The target is a response regulator from Flavobacteriaceae.

Target sequence: MKEIFIVEDDQDIRELIELLLSDAYTVRSFPNAERFKNSIATGRPDLILMDIMLPDGNGQEMCKKLAQNKETNEIPVILMSAHTDIVDETACDFIAKPFDVDDLLLRIEKHINA

Starting minibinder sequence: RISIKEIQLIRFIRYIIRFLRNRSSARFSFSPSHKRKRARKLRRIIERLRRPLSGDKKVQRILEILLRAPDA

This is the structural model for those sequences.
Amino acid sequence: MKEIFIVEDDQDIRELIELLLSDAYTVRSFPNAERFKNSIATGRPDLILMDIMLPDGNGQEMCKKLAQNKETNEIPVILMSAHTDIVDETACDFIAKPFDVDDLLLRIEKHINA
Amino acid sequence: RISIKEIQLIRFIRYIIRFLRNRSSARFSFSPSHKRKRARKLRRIIERLRRPLSGDKKVQRILEILLRAPDA
Repeated sequence: MKEIFIVEDDQDIRELIELLLSDAYTVRSFPNAERFKNSIATGRPDLILMDIMLPDGNGQEMCKKLAQNKETNEIPVILMSAHTDIVDETACDFIAKPFDVDDLLLRIEKHINA
Repeated sequence: RISIKEIQLIRFIRYIIRFLRNRSSARFSFSPSHKRKRARKLRRIIERLRRPLSGDKKVQRILEILLRAPDA
């Protein structure tokens, strides 16, 4: 099974995304950038789903750093945005909140099967 | 008014309920025990959420509809 890392600081949203995806994927979720950074240092998922606005970081900047690292630059990243003004142009895919669940699942499948 | 977070929560919950009840979906393999475990997890999440959403009568009514899923 493919593995997905989720970075989402809201416990309710994080747990619902885990429940949604765990039928088809192995899922690990993190409440903040620090926990994610610790895990990505020793493990490589097949896709990262990450909030732009994190309590201890910015997901768009983290996506840029992942793209610059040879060990992580092939991992697809989908950014979750609550503000359209923050995400004008980005190298990473994004989905704006509130999003349709089918749209999220289609984007995940597209990237993982690419 | 319903916040962006509340809209997103409701969309996830509605989708997961529909997914768990649709036995004809061939995309994933399902065992009865696996579905029951996931249904219990979803119920715990919904019960936790009812307290912060209780101030808006429209949201409360939507959650009541979603929580009226028949017992397995």

All structures and outcomes here are computed, so every statement about binding is a prediction and not a measurement.

## Round 1: Lys5 and Leu9

What happens when the binder's Lys5 changes to Arg and Leu9 to Ile? The modelled interaction gets stronger, and this becomes the working design. Both sit in the binder's first helix. Arg5 keeps lysine's salt bridge to the target's Asp10 and adds Asp12, plausibly because its broad charged tip can span neighboring acids. Ile9 stays against the target's Ile13 but trades Asp12 for the hydrophobic Leu16. Either replacement could account for the gain.

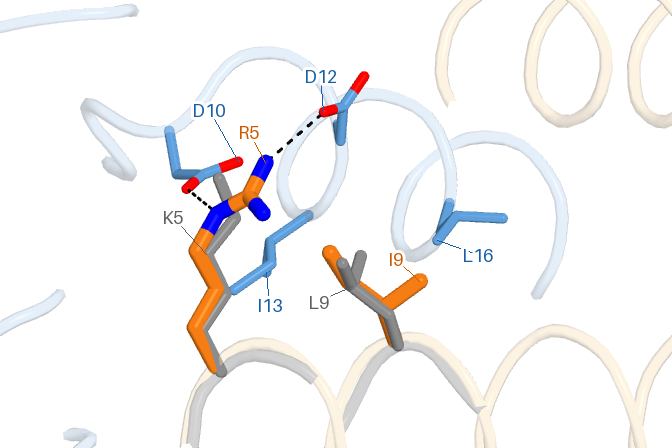
Lys5 to Arg and Leu9 to Ile beside target Asp10, Asp12, Ile13 and Leu16, with old side chains gray, new ones orange and target residues blue. The close-ups each come from a single predicted structure, whose polar contacts are dashed; the text goes by what most predictions agree on, which may be fewer bonds.

## Round 2: Phe19 and Leu42

How does the binder fare with Phe19 to Tyr in the first helix and Leu42 to Met in the second? Predicted affinity is much lower, so neither is kept. Tyr19 adds a hydrogen bond to the target's Asp23, and Met42 meets the target's Leu19 as leucine does. Elsewhere, binder Tyr15 loses its hydrogen bond to target Asp102, which pairs with binder Arg18. These modest shifts do not explain so large a drop.

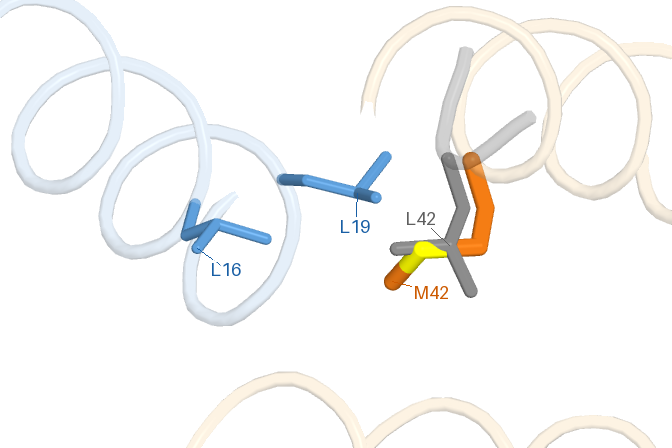
Leu42 to Met near target Leu16 and Leu19.

## Round 3: Arg11 and Leu42

What if Arg11 to Tyr accompanies Leu42 to Met? The calculation strongly disfavors the pair, and the working design stands. Binder Arg11, in the first helix, hydrogen bonds to the backbone of the target's Pro98 and Phe99, which a rigid tyrosine may be unable to do. The variant cannot be placed reliably, so its contacts are unknown. Met42, shared with the previous round, is also a suspect.

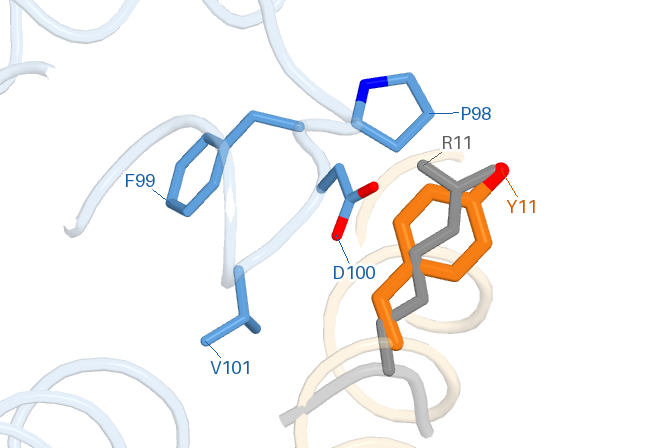
Arg11 to Tyr near target Pro98, Phe99, Asp100 and Val101.

## Round 4: Phe28 and Phe30

What do Phe28 to Leu and Phe30 to Leu do in the binder's loop? They are predicted to be harmless but no help, and are not adopted. Contact with the target's Asp23 simply passes from Phe30 to Leu28, suggesting that the loop can manage without these rings.

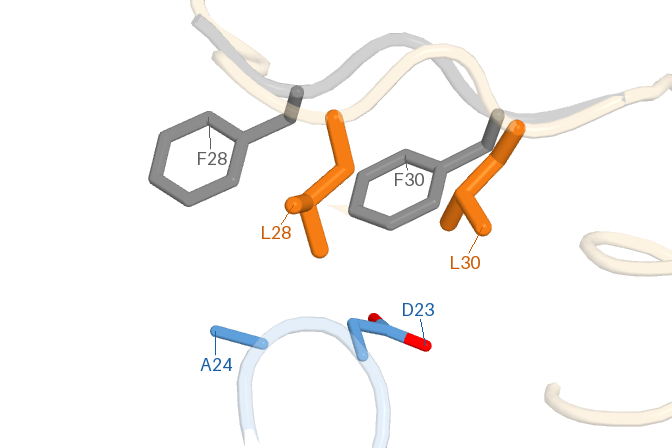
Phe28 to Leu and Phe30 to Leu near target Asp23 and Ala24.

## Round 5: Phe12 and Tyr15

How do Phe12 to Leu and Tyr15 to Gln affect the first helix? Predicted affinity is higher, and both join the working design. Leu12 keeps the target's Leu16, Ile17 and Val101 but gives up Leu20 and Phe99. Gln15 stays against the target's Leu20 and Val101, losing Leu105 and the hydrogen bond to Asp102.

Meanwhile, binder Gln8, Ile16 and Phe19 gain contact with target Ile13, Leu16 and Leu20, respectively. Smaller side chains may let the whole helix settle better on this hydrophobic patch, though neither replacement is tested alone.

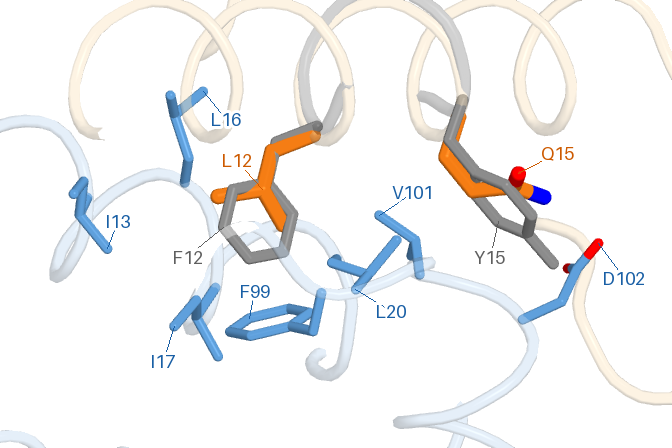
Phe12 to Leu and Tyr15 to Gln among target Leu16, Ile17, Leu20, Phe99, Val101 and Asp102.

## Round 6: Arg11 and Leu12

Where does Arg11 to Glu lead when combined with Leu12 to Phe? The modelled interaction gets much weaker, and both are discarded. Phe12 regains the target's Leu20 and Phe99, but Glu11 makes no lasting contact, and binder Ile4 and Ile7 leave target Pro98. Glutamate cannot donate arginine's hydrogen bonds to the target backbone and may be repelled by the target's Asp100. The returning ring could also contribute.

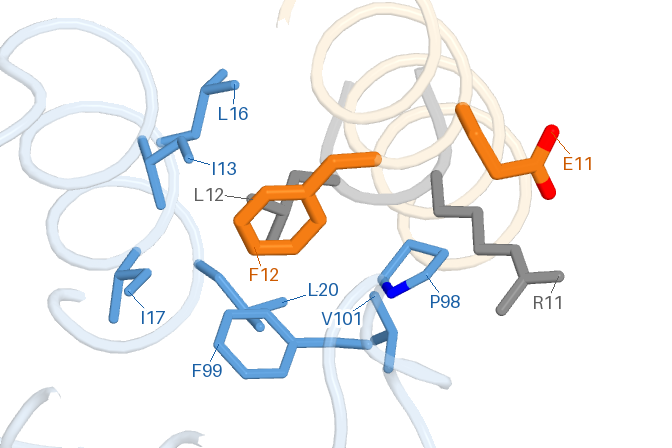
Arg11 to Glu and Leu12 to Phe near target Leu16, Leu20, Pro98 and Phe99.

## Round 7: Gln8 and Arg38

What follows from Gln8 to Asp and Arg38 to Ala? The pair is predicted to be very harmful and is dropped. The shorter Asp8 touches only the target's Pro98, losing Ile13 and the hydrogen bond to the Phe99 backbone. In the second helix, Ala38 still meets the target's Leu19 but cannot keep arginine's hydrogen bond to Ser22 or salt bridge to Asp23. Both helices lose polar links, and either loss may matter.

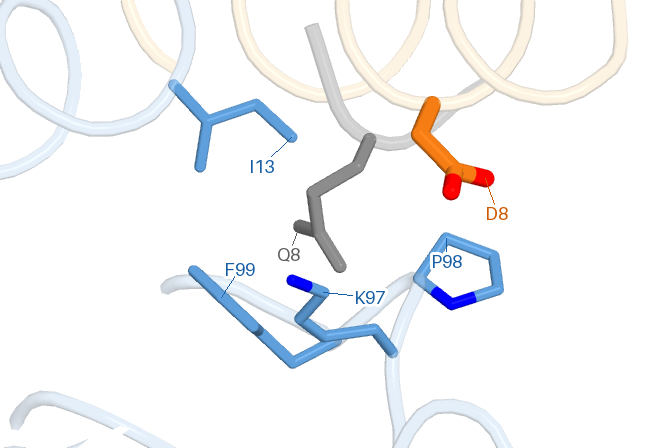
Gln8 to Asp near target Ile13, Lys97, Pro98 and Phe99.

## Round 8: Ile4 and Ile7

Do Ile4 to Val and Ile7 to Met make a difference? Predicted affinity is essentially unchanged, as is the working design. At the start of the first helix, Val4 still rests against the target's Lys97 and Pro98, and Met7 against Pro98. This edge appears to accept hydrophobic side chains of different shapes.

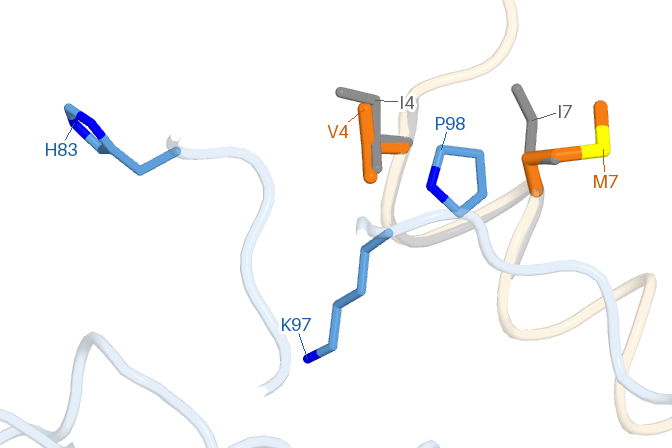
Ile4 to Val and Ile7 to Met near target His83, Lys97 and Pro98.

## Round 9: Ile9 and His34

How are Ile9 to Phe and His34 to Gly received? The calculation disfavors them, and they are left behind. Phe9 retains the target's Ile13 but loses Leu16, perhaps because a flat ring fits poorly there. In the second helix, Gly34 gives up histidine's hydrogen bond to the target's Asp23 and hardly reaches it. Glycine also tends to loosen helices.

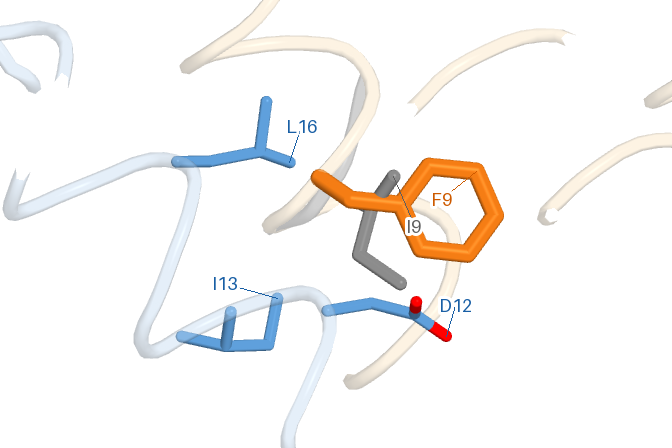
Ile9 to Phe near target Asp12, Ile13 and Leu16.

## Round 10: Ile45 and Leu49

What comes of Ile45 to Gln and Leu49 to Arg in the second helix? Predicted affinity is far lower, so the working design stays. Ile45 lies against the target's Glu15 and Leu16, whereas Gln45 finds no stable partner. Arg49 leaves the target's Asp12 and only grazes Gln11. The binder's loop also loses contacts, suggesting that these nonpolar side chains help position the binder as a whole.

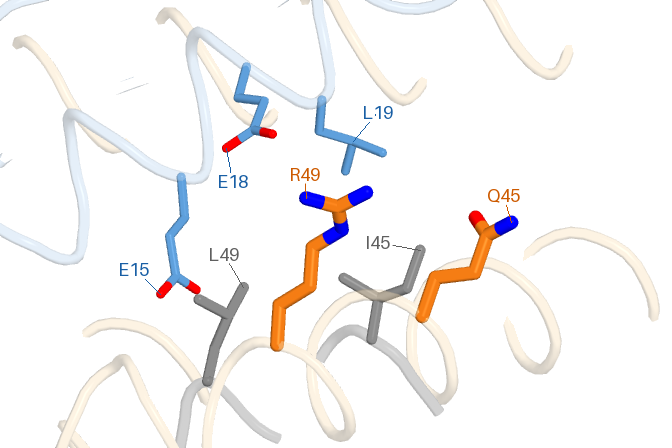
Ile45 to Gln and Leu49 to Arg near target Glu15, Glu18 and Leu19, with the old binder laid onto the new pose.

## Round 11: Ile9 and Leu49

And Ile9 to Met with Leu49 to Lys? The modelled interaction gets weaker, and neither is retained. Met9 keeps the target's Ile13 and Leu16 and adds Asp12, with which Lys49 forms a salt bridge. However, binder Lys41 loses its bridge to target Glu15. The contacts give no clear explanation, but a new charge pair evidently guarantees no predicted gain.

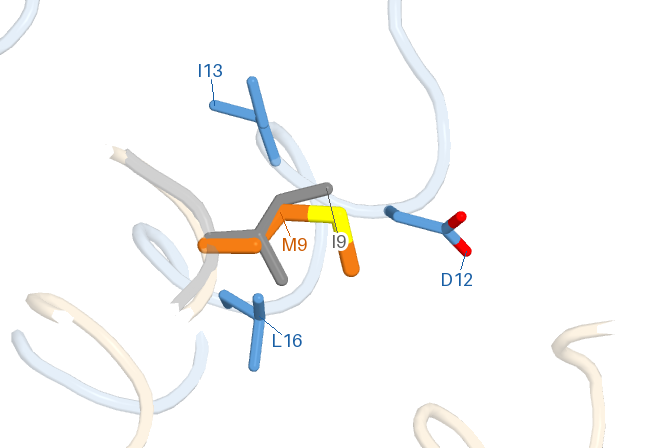
Ile9 to Met near target Asp12, Ile13 and Leu16.

## Round 12: Arg27 and Leu42

What is the effect of Arg27 to Met and Leu42 to Asn? They are predicted to be harmful and are set aside. In the loop, uncharged Met27 loses arginine's salt bridge to the target's Glu109. Asn42, short and polar, loses leucine's contact with the target's Leu19. Binder Arg23 gains a bridge to target Asp23, apparently too little to compensate.

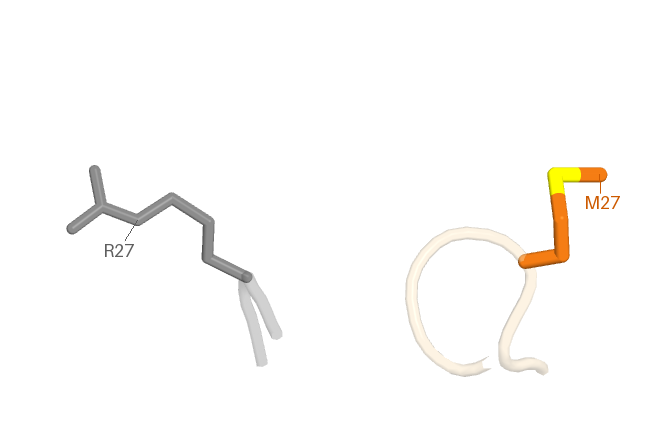
Arg27 to Met, with the old binder laid onto the new pose and no target residue close enough to draw.

## Round 13: Leu12 and Gln15

What about Leu12 to Val and Gln15 to Phe? The calculation heavily disfavors this variant, leaving the working design in place. No trustworthy pose emerges, so any explanation is tentative. Valine may be too short to reach the target's Leu16, Ile17 and Val101 as leucine does, while phenylalanine brings bulk without hydrogen bonding to glutamine's place beside Leu20 and Val101.

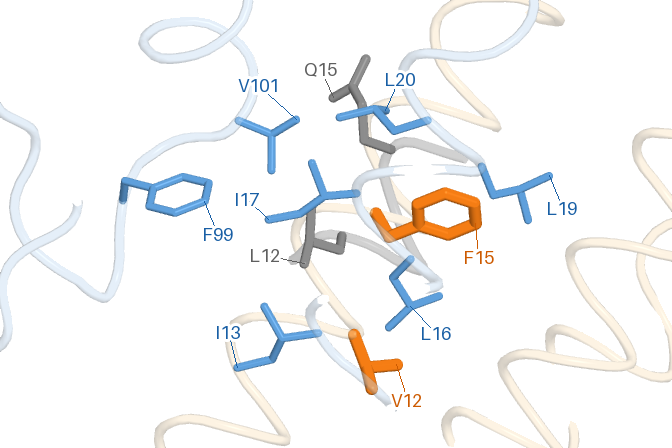
Leu12 to Val and Gln15 to Phe near target Leu16, Ile17, Leu20 and Val101, with the variant laid onto the earlier design's pose.

## Round 14: Ile16 and Ser31

How does the binder respond to Ile16 to Val and Ser31 to Lys? The pair is predicted to be helpful and enters the working design. In the first helix, Val16 keeps the target's Leu19 and Leu20 but releases Leu16. In the loop, Lys31 preserves the backbone hydrogen bond to the target's Asp23, though serine's side-chain bond goes.

Binder Leu12 now reaches target Ile13, and binder Gln15 hydrogen bonds to target Asp102, while some other contacts lapse. Reduced bulk may seat the helix better, or lysine's charge may suit this acidic surface.

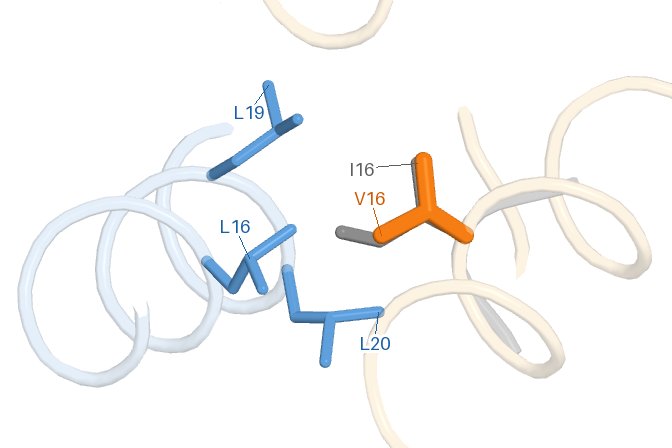
Ile16 to Val near target Leu16, Leu19 and Leu20.

## Round 15: Gln8 and His34

What results from Gln8 to Glu and His34 to Val? Predicted affinity is much lower, and the pair is rejected. Glu8 gains a salt bridge to the target's Lys97 but loses the hydrogen bond to the Phe99 backbone, and binder Ile4 and Ile7 lift off target Pro98. Val34 cannot hydrogen bond to the target's Asp23 and only brushes it.

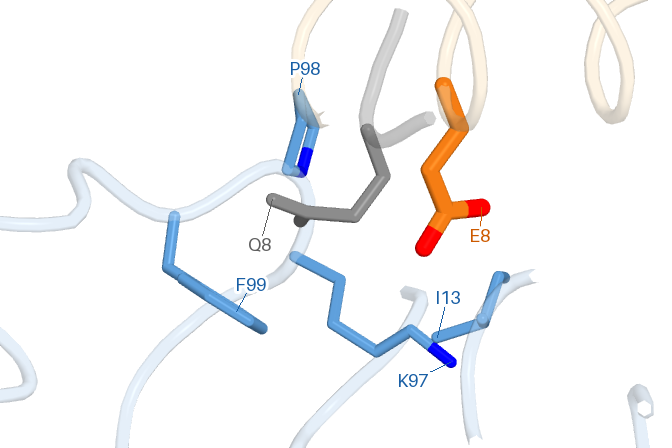
Gln8 to Glu near target Ile13, Lys97, Pro98 and Phe99.

## Round 16: Gln8 and Ser33

What if Gln8 to Glu comes with Ser33 to Arg instead? The modelled interaction stays about the same, and the working design is kept. Glu8 again swaps the target's Phe99 for a bridge to Lys97, and binder Ile4 and Ile7 again lift away. Position 33, in the second helix, makes no consistent contact either way. Glu8 thus seems tolerable, pointing to the loss of His34 as the likelier cause of the previous drop.

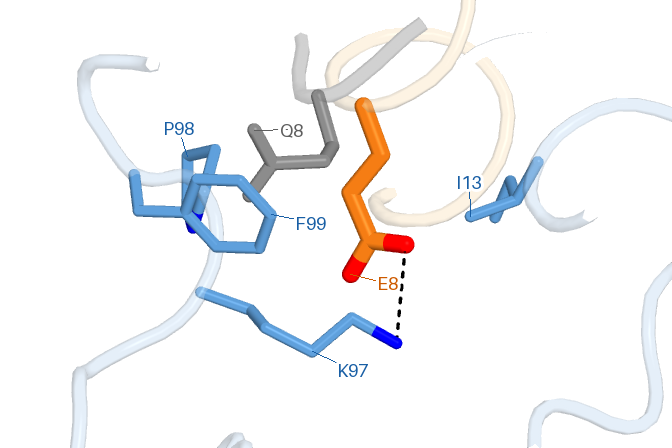
Gln8 to Glu, in this variant, beside target Ile13, Lys97, Pro98 and Phe99.

## Round 17: Phe19 and Arg38

How do Phe19 to His and Arg38 to Leu turn out? The modelled interaction gets far weaker, and neither is carried forward. The more polar His19 nearly loses phenylalanine's contact with the target's Leu20. Leu38 keeps the target's Leu19 but loses Ser22 and the salt bridge to Asp23. As in round 7, removing Arg38 accompanies a large drop, though never in isolation.

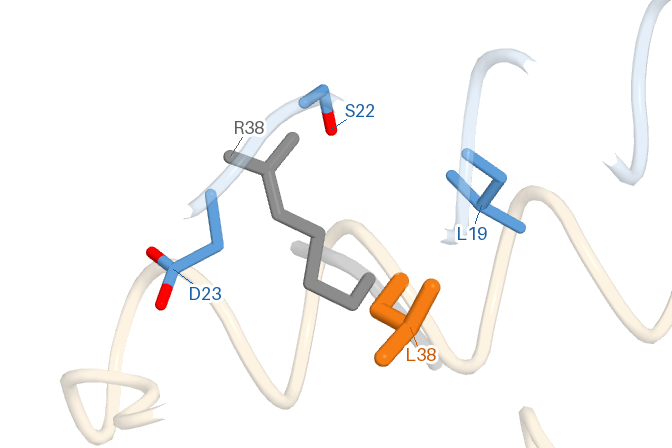
Arg38 to Leu near target Leu19, Ser22 and Asp23.

## What does this target want from a binder?

The best design comes from round 14 and carries Arg5, Ile9, Leu12, Gln15, Val16 and Lys31. Its interface is confidently modelled, and its predicted affinity is far higher than at the start.

Final sequence: RISIREIQIIRLIRQVIRFLRNRSSARFSFKPSHKRKRARKLRRIIERLRRPLSGDKKVQRILEILLRAPDA

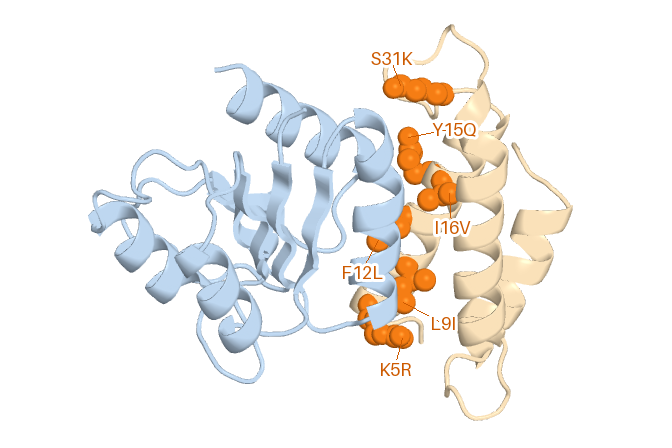
The final complex, with the target pale blue, the binder pale orange and side chains that differ from the start as orange spheres.

The predictions favor moderately sized side chains over the target's hydrophobic patch of Ile13, Leu16, Ile17, Leu19, Leu20 and Val101. The binder covers it with aliphatic Ile9, Leu12 and Val16, helped by Phe19, Ile45 and a Gln15 that also hydrogen bonds to target Asp102.

Around the patch, they favor positive charges and hydrogen-bond donors. Binder Arg5 faces target Asp10 and Asp12, binder Arg11 meets the target's Pro98 backbone, binder Arg27 pairs with target Glu109, and binder His34 and Arg38 converge on target Asp23. Binder positions 4, 7, 28 and 30 tolerate the hydrophobic alternatives tried.

Since replacements come in pairs, individual blame is uncertain, but the predictions argue against removing Arg11, His34 or Arg38, placing rings at binder positions 9, 12 or 15, replacing Phe19 or Leu42, and making positions 45 or 49 polar.